The starting design was an antibody Fv modelled against signal recognition particle 19 kDa protein from a Candidatus Bathyarchaeota archaeon, and it sat across the target's arginine-rich loops, with VH supplying most of the contacts. All structures and binding outcomes here were predicted in silico from a model of the interface, and none was measured.

Target: MKLKNRVIVWLVYLDSKRSRRSGRRLPRDIAVDNPKLEELIEAAKKLNLNPEAYPNKAYPRSWWDETGYIIVDKKWPKQELLKKLAEEIAKIRIDKSKMISR

Starting design: VH: EVKLHQSGAELVNPGASVKISCKAPGYTLIDNITEWVKQRPGHGLEWIGEIDPNVGFTNYNEKFKDKATFTADTSSNTAYMQLSSLTSDDSAVYYCAKNNHKYWGQGTTVTVSS VL: DIELTQSPSSMYASLGERVTITCKASQDIKKKVNWFQQKPGKSPKTLIYHASKLLDGVPSRFSGSGSGQDYSLIISSLEFEDMGIYYCLQSHGDPVTFGGGTKLELK

In silico complex, binder last:
Amino acid sequence: MKLKNRVIVWLVYLDSKRSRRSGRRLPRDIAVDNPKLEELIEAAKKLNLNPEAYPNKAYPRSWWDETGYIIVDKKWPKQELLKKLAEEIAKIRIDKSKMISR
Amino acid sequence: EVKLHQSGAELVNPGASVKISCKAPGYTLIDNITEWVKQRPGHGLEWIGEIDPNVGFTNYNEKFKDKATFTADTSSNTAYMQLSSLTSDDSAVYYCAKNNHKYWGQGTTVTVSS
Amino acid sequence: DIELTQSPSSMYASLGERVTITCKASQDIKKKVNWFQQKPGKSPKTLIYHASKLLDGVPSRFSGSGSGQDYSLIISSLEFEDMGIYYCLQSHGDPVTFGGGTKLELK
Repeated sequence: MKLKNRVIVWLVYLDSKRSRRSGRRLPRDIAVDNPKLEELIEAAKKLNLNPEAYPNKAYPRSWWDETGYIIVDKKWPKQELLKKLAEEIAKIRIDKSKMISR
Repeated sequence: EVKLHQSGAELVNPGASVKISCKAPGYTLIDNITEWVKQRPGHGLEWIGEIDPNVGFTNYNEKFKDKATFTADTSSNTAYMQLSSLTSDDSAVYYCAKNNHKYWGQGTTVTVSS
Repeated sequence: DIELTQSPSSMYASLGERVTITCKASQDIKKKVNWFQQKPGKSPKTLIYHASKLLDGVPSRFSGSGSGQDYSLIISSLEFEDMGIYYCLQSHGDPVTFGGGTKLELK
């Protein structure tokens, strides 16, 4: 089935600890260290991308690891979409760190 | 059994370009990555690179970065590789592969005239 | 680039014989090894993936083993249709690389 105006985003796409062969689709310096699906969902909601989450799915090249994916609105070109999601996860982590330190 | 269908053999002049197609039997949401491989007698097999059309991602072997360009048409489940500025060294059989090299196309022979 | 060294480069074997082909990597490749067969004038046909997983439709006389840098393809009882060239490939590193091949001929 082909998605109309929607994009599949695997969690591994954003993971700085993974190689390009293992699914990383951003440069390591933009990617996120050990991202969690919950963070990706939150980031997509904050960007108003209407996420649908599929947590028990494994990326084909790491079929042993059920890291999951989301399906989101295609609001930007695909590579820019990934960058914005990674940046938003970074912001979420910073905000949570400030709350905990208080 | 998964069958990948590649475009037919090409006989081309030096300096020209050629575009090879690779059609998969169906669209999948999960794995649309296509990989490309060059085979020449005496030079073995060489990985050219890969395209993930789900996110507009290409990854080229540095050796082929200025030679090959990948595109895809997801509506027809077809990936493409364009080879530019052809020389005799580009004469080879070119394969597409999917699902981390589990499935291979039948090959496309490119012959660059001397 | 990760180098793969296949041994032997060629061999002769009899029907029913157990055949072992090896592939040694220049570094740990985490079992991300495929084995494929290629007959003259034909496209590659994958036999084994992830070092030891048999692709659907491949005869059970084929098996794979290994870890780290050392991997093997085993044909438990050679059949006439097994003639051809066998290759390993590794998909752990970037770029993907291939062994030099092992030509298997029947006596």

Numbering runs sequentially along each chain, without an antibody scheme. VH E35 and E50 each formed salt bridges with target R21 and R61, while VH D52 paired with target R25 and VL D94 with target R20. Around these charges, VH V55 lay against target Y13, R25 and L82, VH I30 against target W10 and P60, and VL H50 against target W63 and W64. Each trial was built on the best design so far, called the baseline, and its changes were kept only if it outperformed that design.

Trial 1 changed N to R at VH position 54 and H to Y at VH position 101, and it underperformed the baseline in silico by a wide margin. VH N54 had hydrogen-bonded through its backbone to target K78, and VH H101 had only grazed target R21. The variant could not be placed reliably. An arginine near a target lysine may have been repelled, but its effect could not be separated from the tyrosine's.

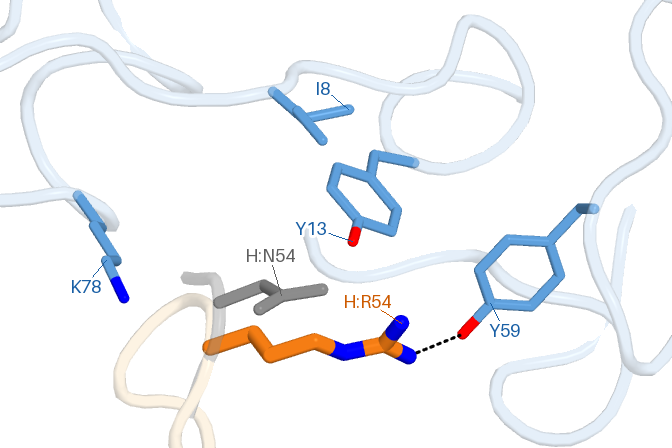
N to R at VH position 54, with the old side chain gray, the new one orange, and target I8, Y13, Y59 and K78 blue. The close-ups each come from a single predicted structure, whose polar contacts are dashed; the text goes by what most predictions agree on, which may be fewer bonds.

In trial 2, S to P at VL position 91 and D to P at VL position 94 greatly underperformed in silico. VL S91 had brushed target R21, and VL D94 had paired with target R20. No trustworthy pose emerged. Proline cannot make that salt bridge, and its restricted backbone may also have distorted CDR-L3.

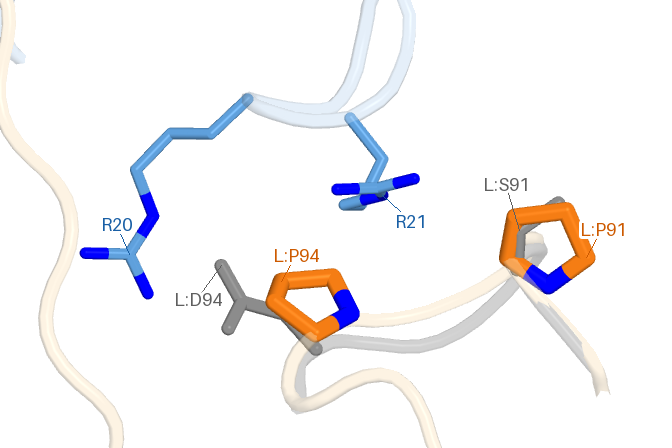
S to P at VL position 91 and D to P at VL position 94, overlaid on the baseline pose beside target R20 and R21.

Trial 3 combined Y to F at VH position 27 with S to Y at VL position 91, and the pair underperformed in silico. Neither residue at VH 27 held a steady target contact, and VL Y91 met target R21 as lightly as serine had. Elsewhere, target R20 lost its salt bridge with VL D94 and its packing with VH N59, and VH I30 left target P60. The bulky tyrosine may have displaced its neighbours.

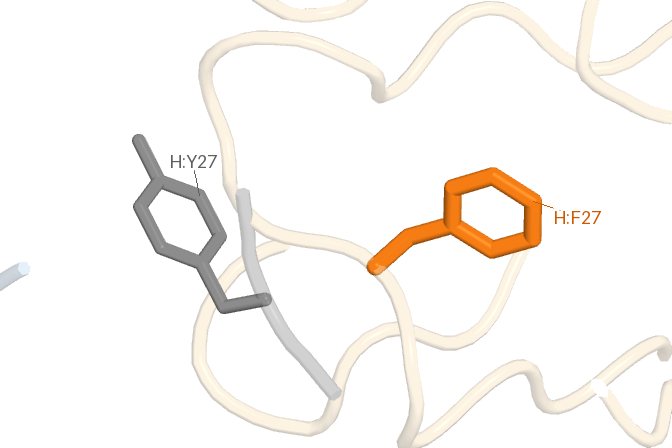
Y to F at VH position 27, with the old binder overlaid on the new pose and no target residue near enough to draw.

Changing G to L at VH position 56 and N to Q at VH position 100 made trial 4 underperform heavily in silico. VH L56 lost glycine's faint contact with target K78 and Q79. VH N100 had hydrogen-bonded to target R21, whereas the longer glutamine bonded to the backbone of target P60 and leaned on target R61. Target R20 again lost the VL D94 salt bridge and VH N59 packing, so a looser hold on that loop was a plausible cause.

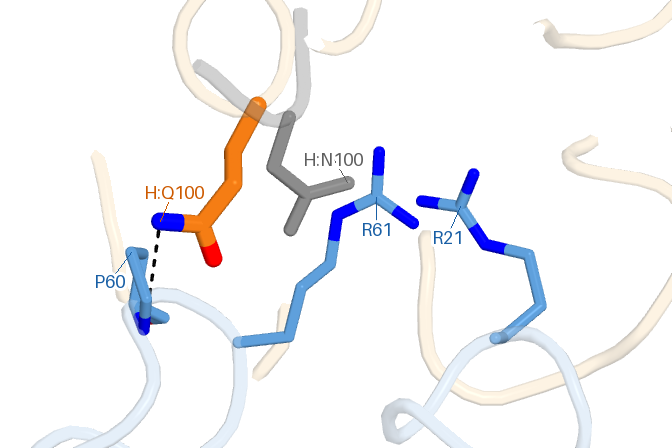
N to Q at VH position 100, among target R21, P60 and R61.

Trial 5, with I to D at VH position 33 and F to Y at VH position 57, underperformed in silico. VH I33 had rested against target R61, while aspartate made salt bridges with target R25 and R61 and a hydrogen bond to target Y59. VH Y57 kept the ring's contacts with target R20 and R25. However, VH I30 traded target P60 for Y69, and target R20 suffered the same losses as in trial 4. The new salt bridges apparently did not repay the contacts given up.

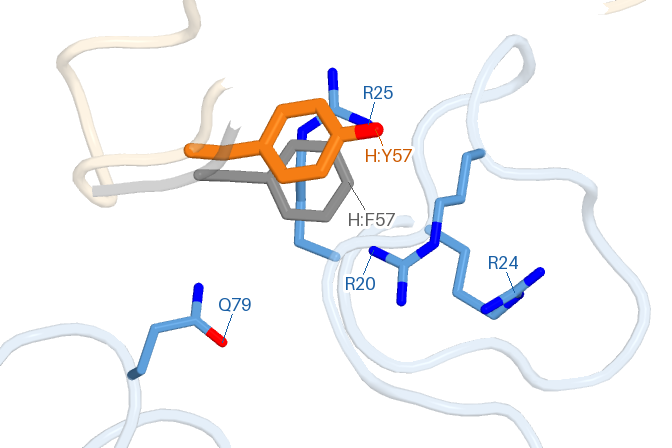
F to Y at VH position 57, with target R20, R24, R25 and Q79.

For trial 6, the changes were Y to T at VH position 27 and V to P at VH position 55, and the result underperformed sharply in silico. VH Y27 had lacked a stable contact, but VH V55 had nestled among target Y13, R25 and L82 and made a backbone hydrogen bond to target Q79. The variant's placement was uncertain. Proline, which has no backbone NH, may have upset this closely fitted part of CDR-H2.

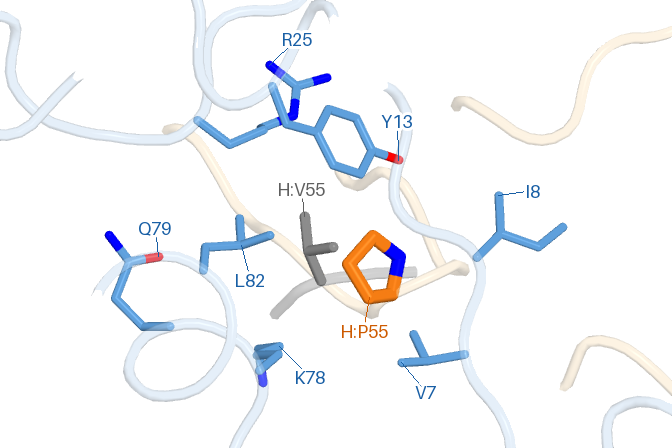
V to P at VH position 55, near target Y13, R25, K78, Q79 and L82.

Trial 7 introduced I to L at VH position 30 and S to R at VL position 91, and it greatly underperformed in silico. The old residues had touched target W10 and P60 and, faintly, target R21, respectively. Without a dependable new pose, one could only suspect charge repulsion near target R21 or a poor fit for leucine's different branching.

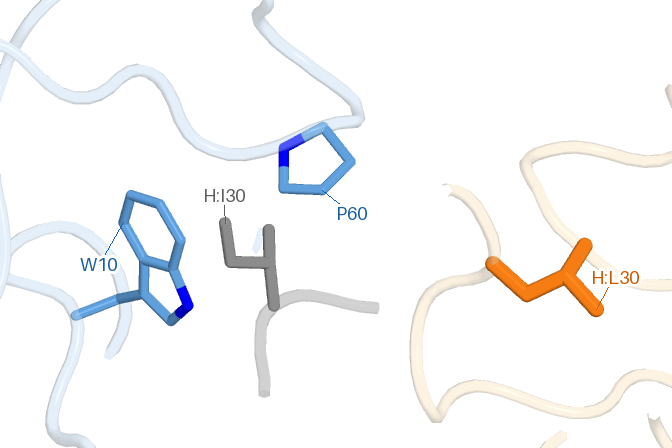
I to L at VH position 30, overlaid on the baseline pose beside target W10 and P60.

In trial 8, N to D at VH position 100 and P to Y at VL position 95 outperformed the baseline in silico. The hydrogen bond from VH 100 to target R21 became a salt bridge, since aspartate added charge at nearly the same size. VL Y95 brushed target R20 and R21, where proline had made no lasting contact, and neighbouring VL D94 gained packing against target R20 and a hydrogen bond to its backbone. Either change could have helped, and both entered the baseline.

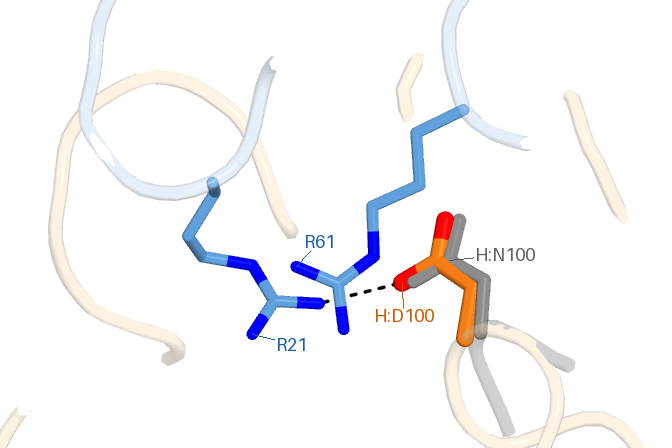
N to D at VH position 100, with target R21 and R61.

Trial 9 changed S to G at VL position 91 and V to A at VL position 96, and it underperformed the new baseline in silico. Glycine replaced serine's light touch on target R21 with a backbone hydrogen bond, and alanine still lay against that arginine. VH D52 and N54 gained hydrogen bonds to target Y13, and VH N54 another to the backbone of target I8, but VH N59 lost its bond to target R20. That loss, or alanine's smaller surface, may have outweighed the gains.

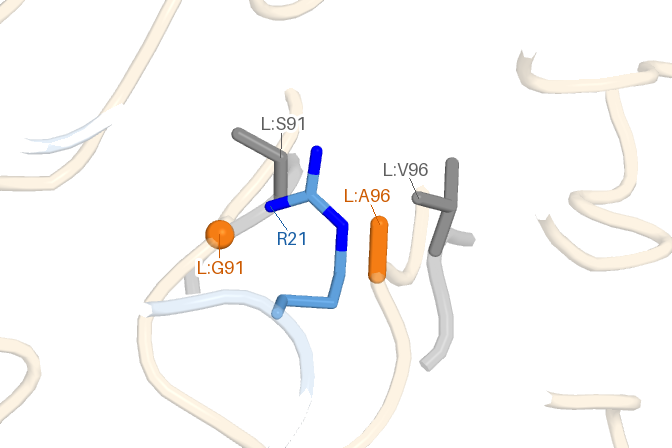
S to G at VL position 91 and V to A at VL position 96, beside target R21.

With I to L at VH position 30, D to E at VH position 100 and D to W at VL position 94, trial 10 underperformed severely in silico. VH I30 had contacted target W10, VH D100 had paired with target R21, and VL D94 had held target R20. No reliable complex was predicted. Tryptophan removed a charge partner and glutamate lengthened another, although the blame could not be assigned to any one change.

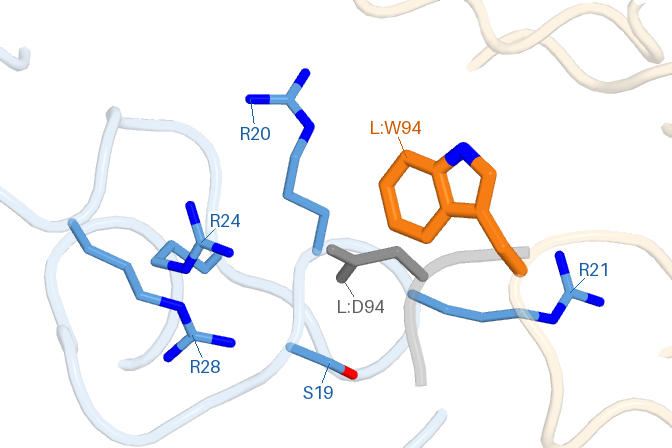
D to W at VL position 94, with target S19, R20, R21, R24 and R28.

Trial 11 brought I to T at VH position 30, G to E at VH position 56 and K to R at VL position 32, which together outperformed the baseline in silico. Threonine kept the contact with target W10 and added target Y69. VH E56 settled against target K78, which glycine had only skimmed, and the opposite charges may have helped, though no salt bridge appeared. VL K32 had rested on target W64, whereas arginine only grazed target R61 and W64. VH Y27 also reached target M1, while VH P53 lost its backbone bond to target K78. All three changes were carried forward.

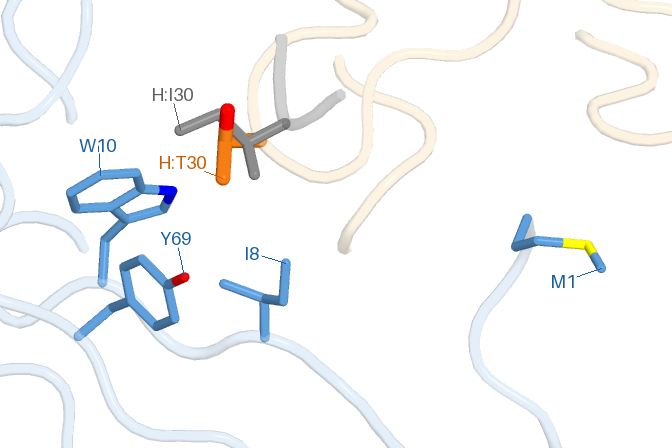
I to T at VH position 30, among target M1, I8, W10 and Y69.

In trial 12, K to R at VL position 53 and S to D at VL position 91 roughly matched the baseline in silico. Arginine lay against target W63 as lysine had. VL D91 turned a marginal contact with target R21 into packing and a salt bridge, and VH P53 regained its bond to target K78. The contacts did not explain why this brought no advantage, and neither change was kept.

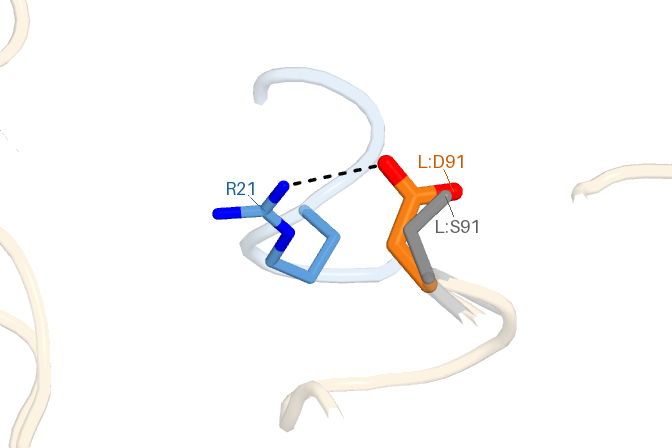
S to D at VL position 91, beside target R21.

Trial 13 changed E to D at VH position 50 and D to R at VH position 100, and it underperformed in silico by a large margin. VH E50 had bridged to target R21 and R61, while VH D100 had paired with the former and leaned on the latter. The variant found no convincing pose. Shortening one acid and reversing the other's charge probably disrupted the acidic cluster around those arginines.

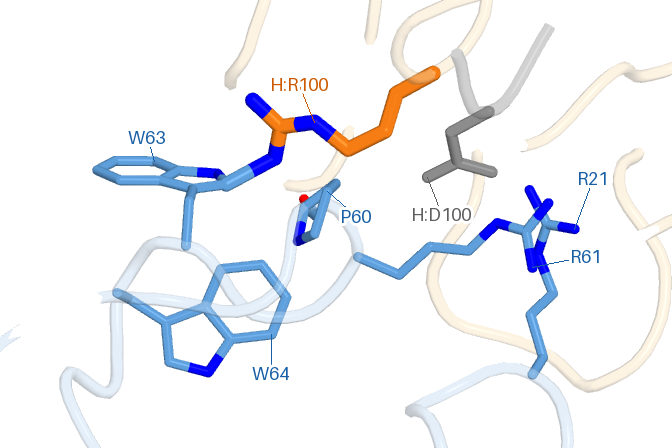
D to R at VH position 100, with target R21, P60, R61, W63 and W64.

Changing L to F at VH position 29 and P to R at VH position 53, trial 14 underperformed in silico. Leucine had contacted target L3, whereas phenylalanine met target M1, I8 and Y69. VH R53, like proline, scarcely reached target K78. VH D52 and N54 gained hydrogen bonds to target Y13 and VL R32 settled on target W64, but VH D31 came away from target P60. These mixed shifts offered no clear explanation.

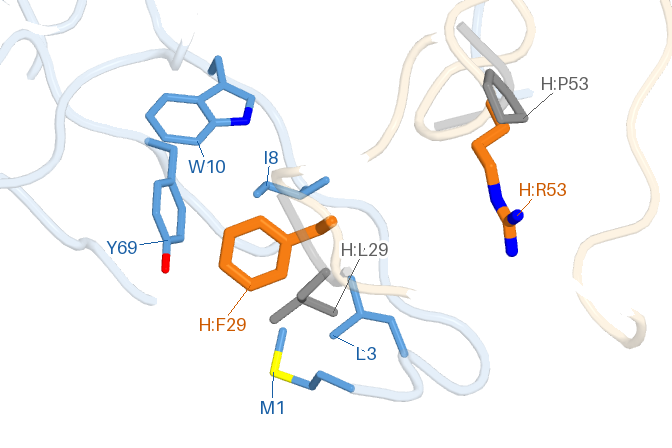
L to F at VH position 29 and P to R at VH position 53, with target M1, L3, I8, W10 and Y69.

Trial 15 paired K to F at VL position 53 with S to G at VL position 91, and it outperformed the baseline in silico. Phenylalanine took over lysine's contact with target W63, plausibly suiting the indole ring better. Glycine again made a backbone hydrogen bond to target R21, which serine had hardly touched. VH D100 added a salt bridge with target R61, and VL R32 packed against target W64. Both changes were kept. The same glycine had featured in trial 9 with a different partner and baseline, so its own contribution remained unresolved.

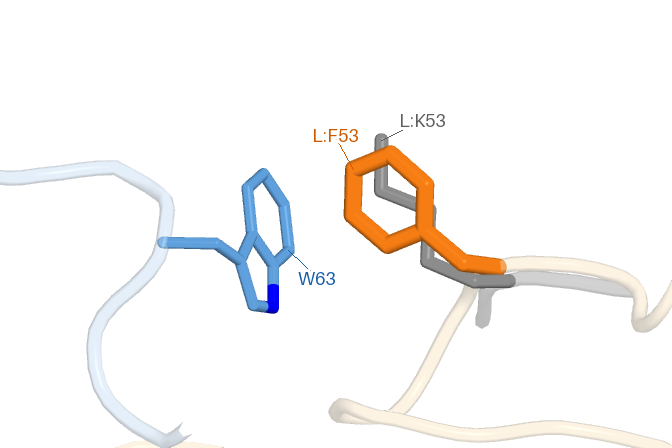
K to F at VL position 53, beside target W63.

The trial 15 design was the best overall and far outperformed the start in silico, with a confidently predicted interface. It carried VH T30, E56 and D100 and VL R32, F53, G91 and Y95.

Final design: VH: EVKLHQSGAELVNPGASVKISCKAPGYTLTDNITEWVKQRPGHGLEWIGEIDPNVEFTNYNEKFKDKATFTADTSSNTAYMQLSSLTSDDSAVYYCAKNDHKYWGQGTTVTVSS VL: DIELTQSPSSMYASLGERVTITCKASQDIKKRVNWFQQKPGKSPKTLIYHASFLLDGVPSRFSGSGSGQDYSLIISSLEFEDMGIYYCLQGHGDYVTFGGGTKLELK

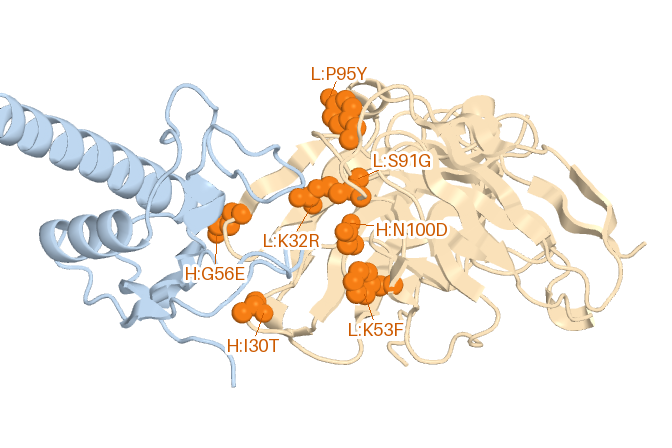
The final complex, with the target pale blue, the binder pale orange, and side chains that differ from the start as orange spheres.

Against this target, the predictions favored well-placed acids: VH E35, E50 and D100 around target R21 and R61, VH D52 at target R25, and VL D94 at target R20. VH I33, VH F57 and VL V96 supplied nonpolar surfaces for those arginines, and VH N59 a hydrogen bond to target R20. Around this core, the favored design put valine at VH 55 against target Y13 and L82, threonine at VH 30 against target W10 and Y69, glutamate at VH 56 by target K78, and aromatic rings at VL 49, 50 and 53 against target W63.

Because changes always came in groups, these preferences were inferences. The predictions disfavored variants with arginine at VH 54, VH 100 or VL 91, longer side chains at VH 100, leucine at VH 30, or new prolines in CDR-H2 or CDR-L3. Above all, they favored keeping the hold on target R20, since every variant that loosened it underperformed in silico, even when it gained salt bridges elsewhere.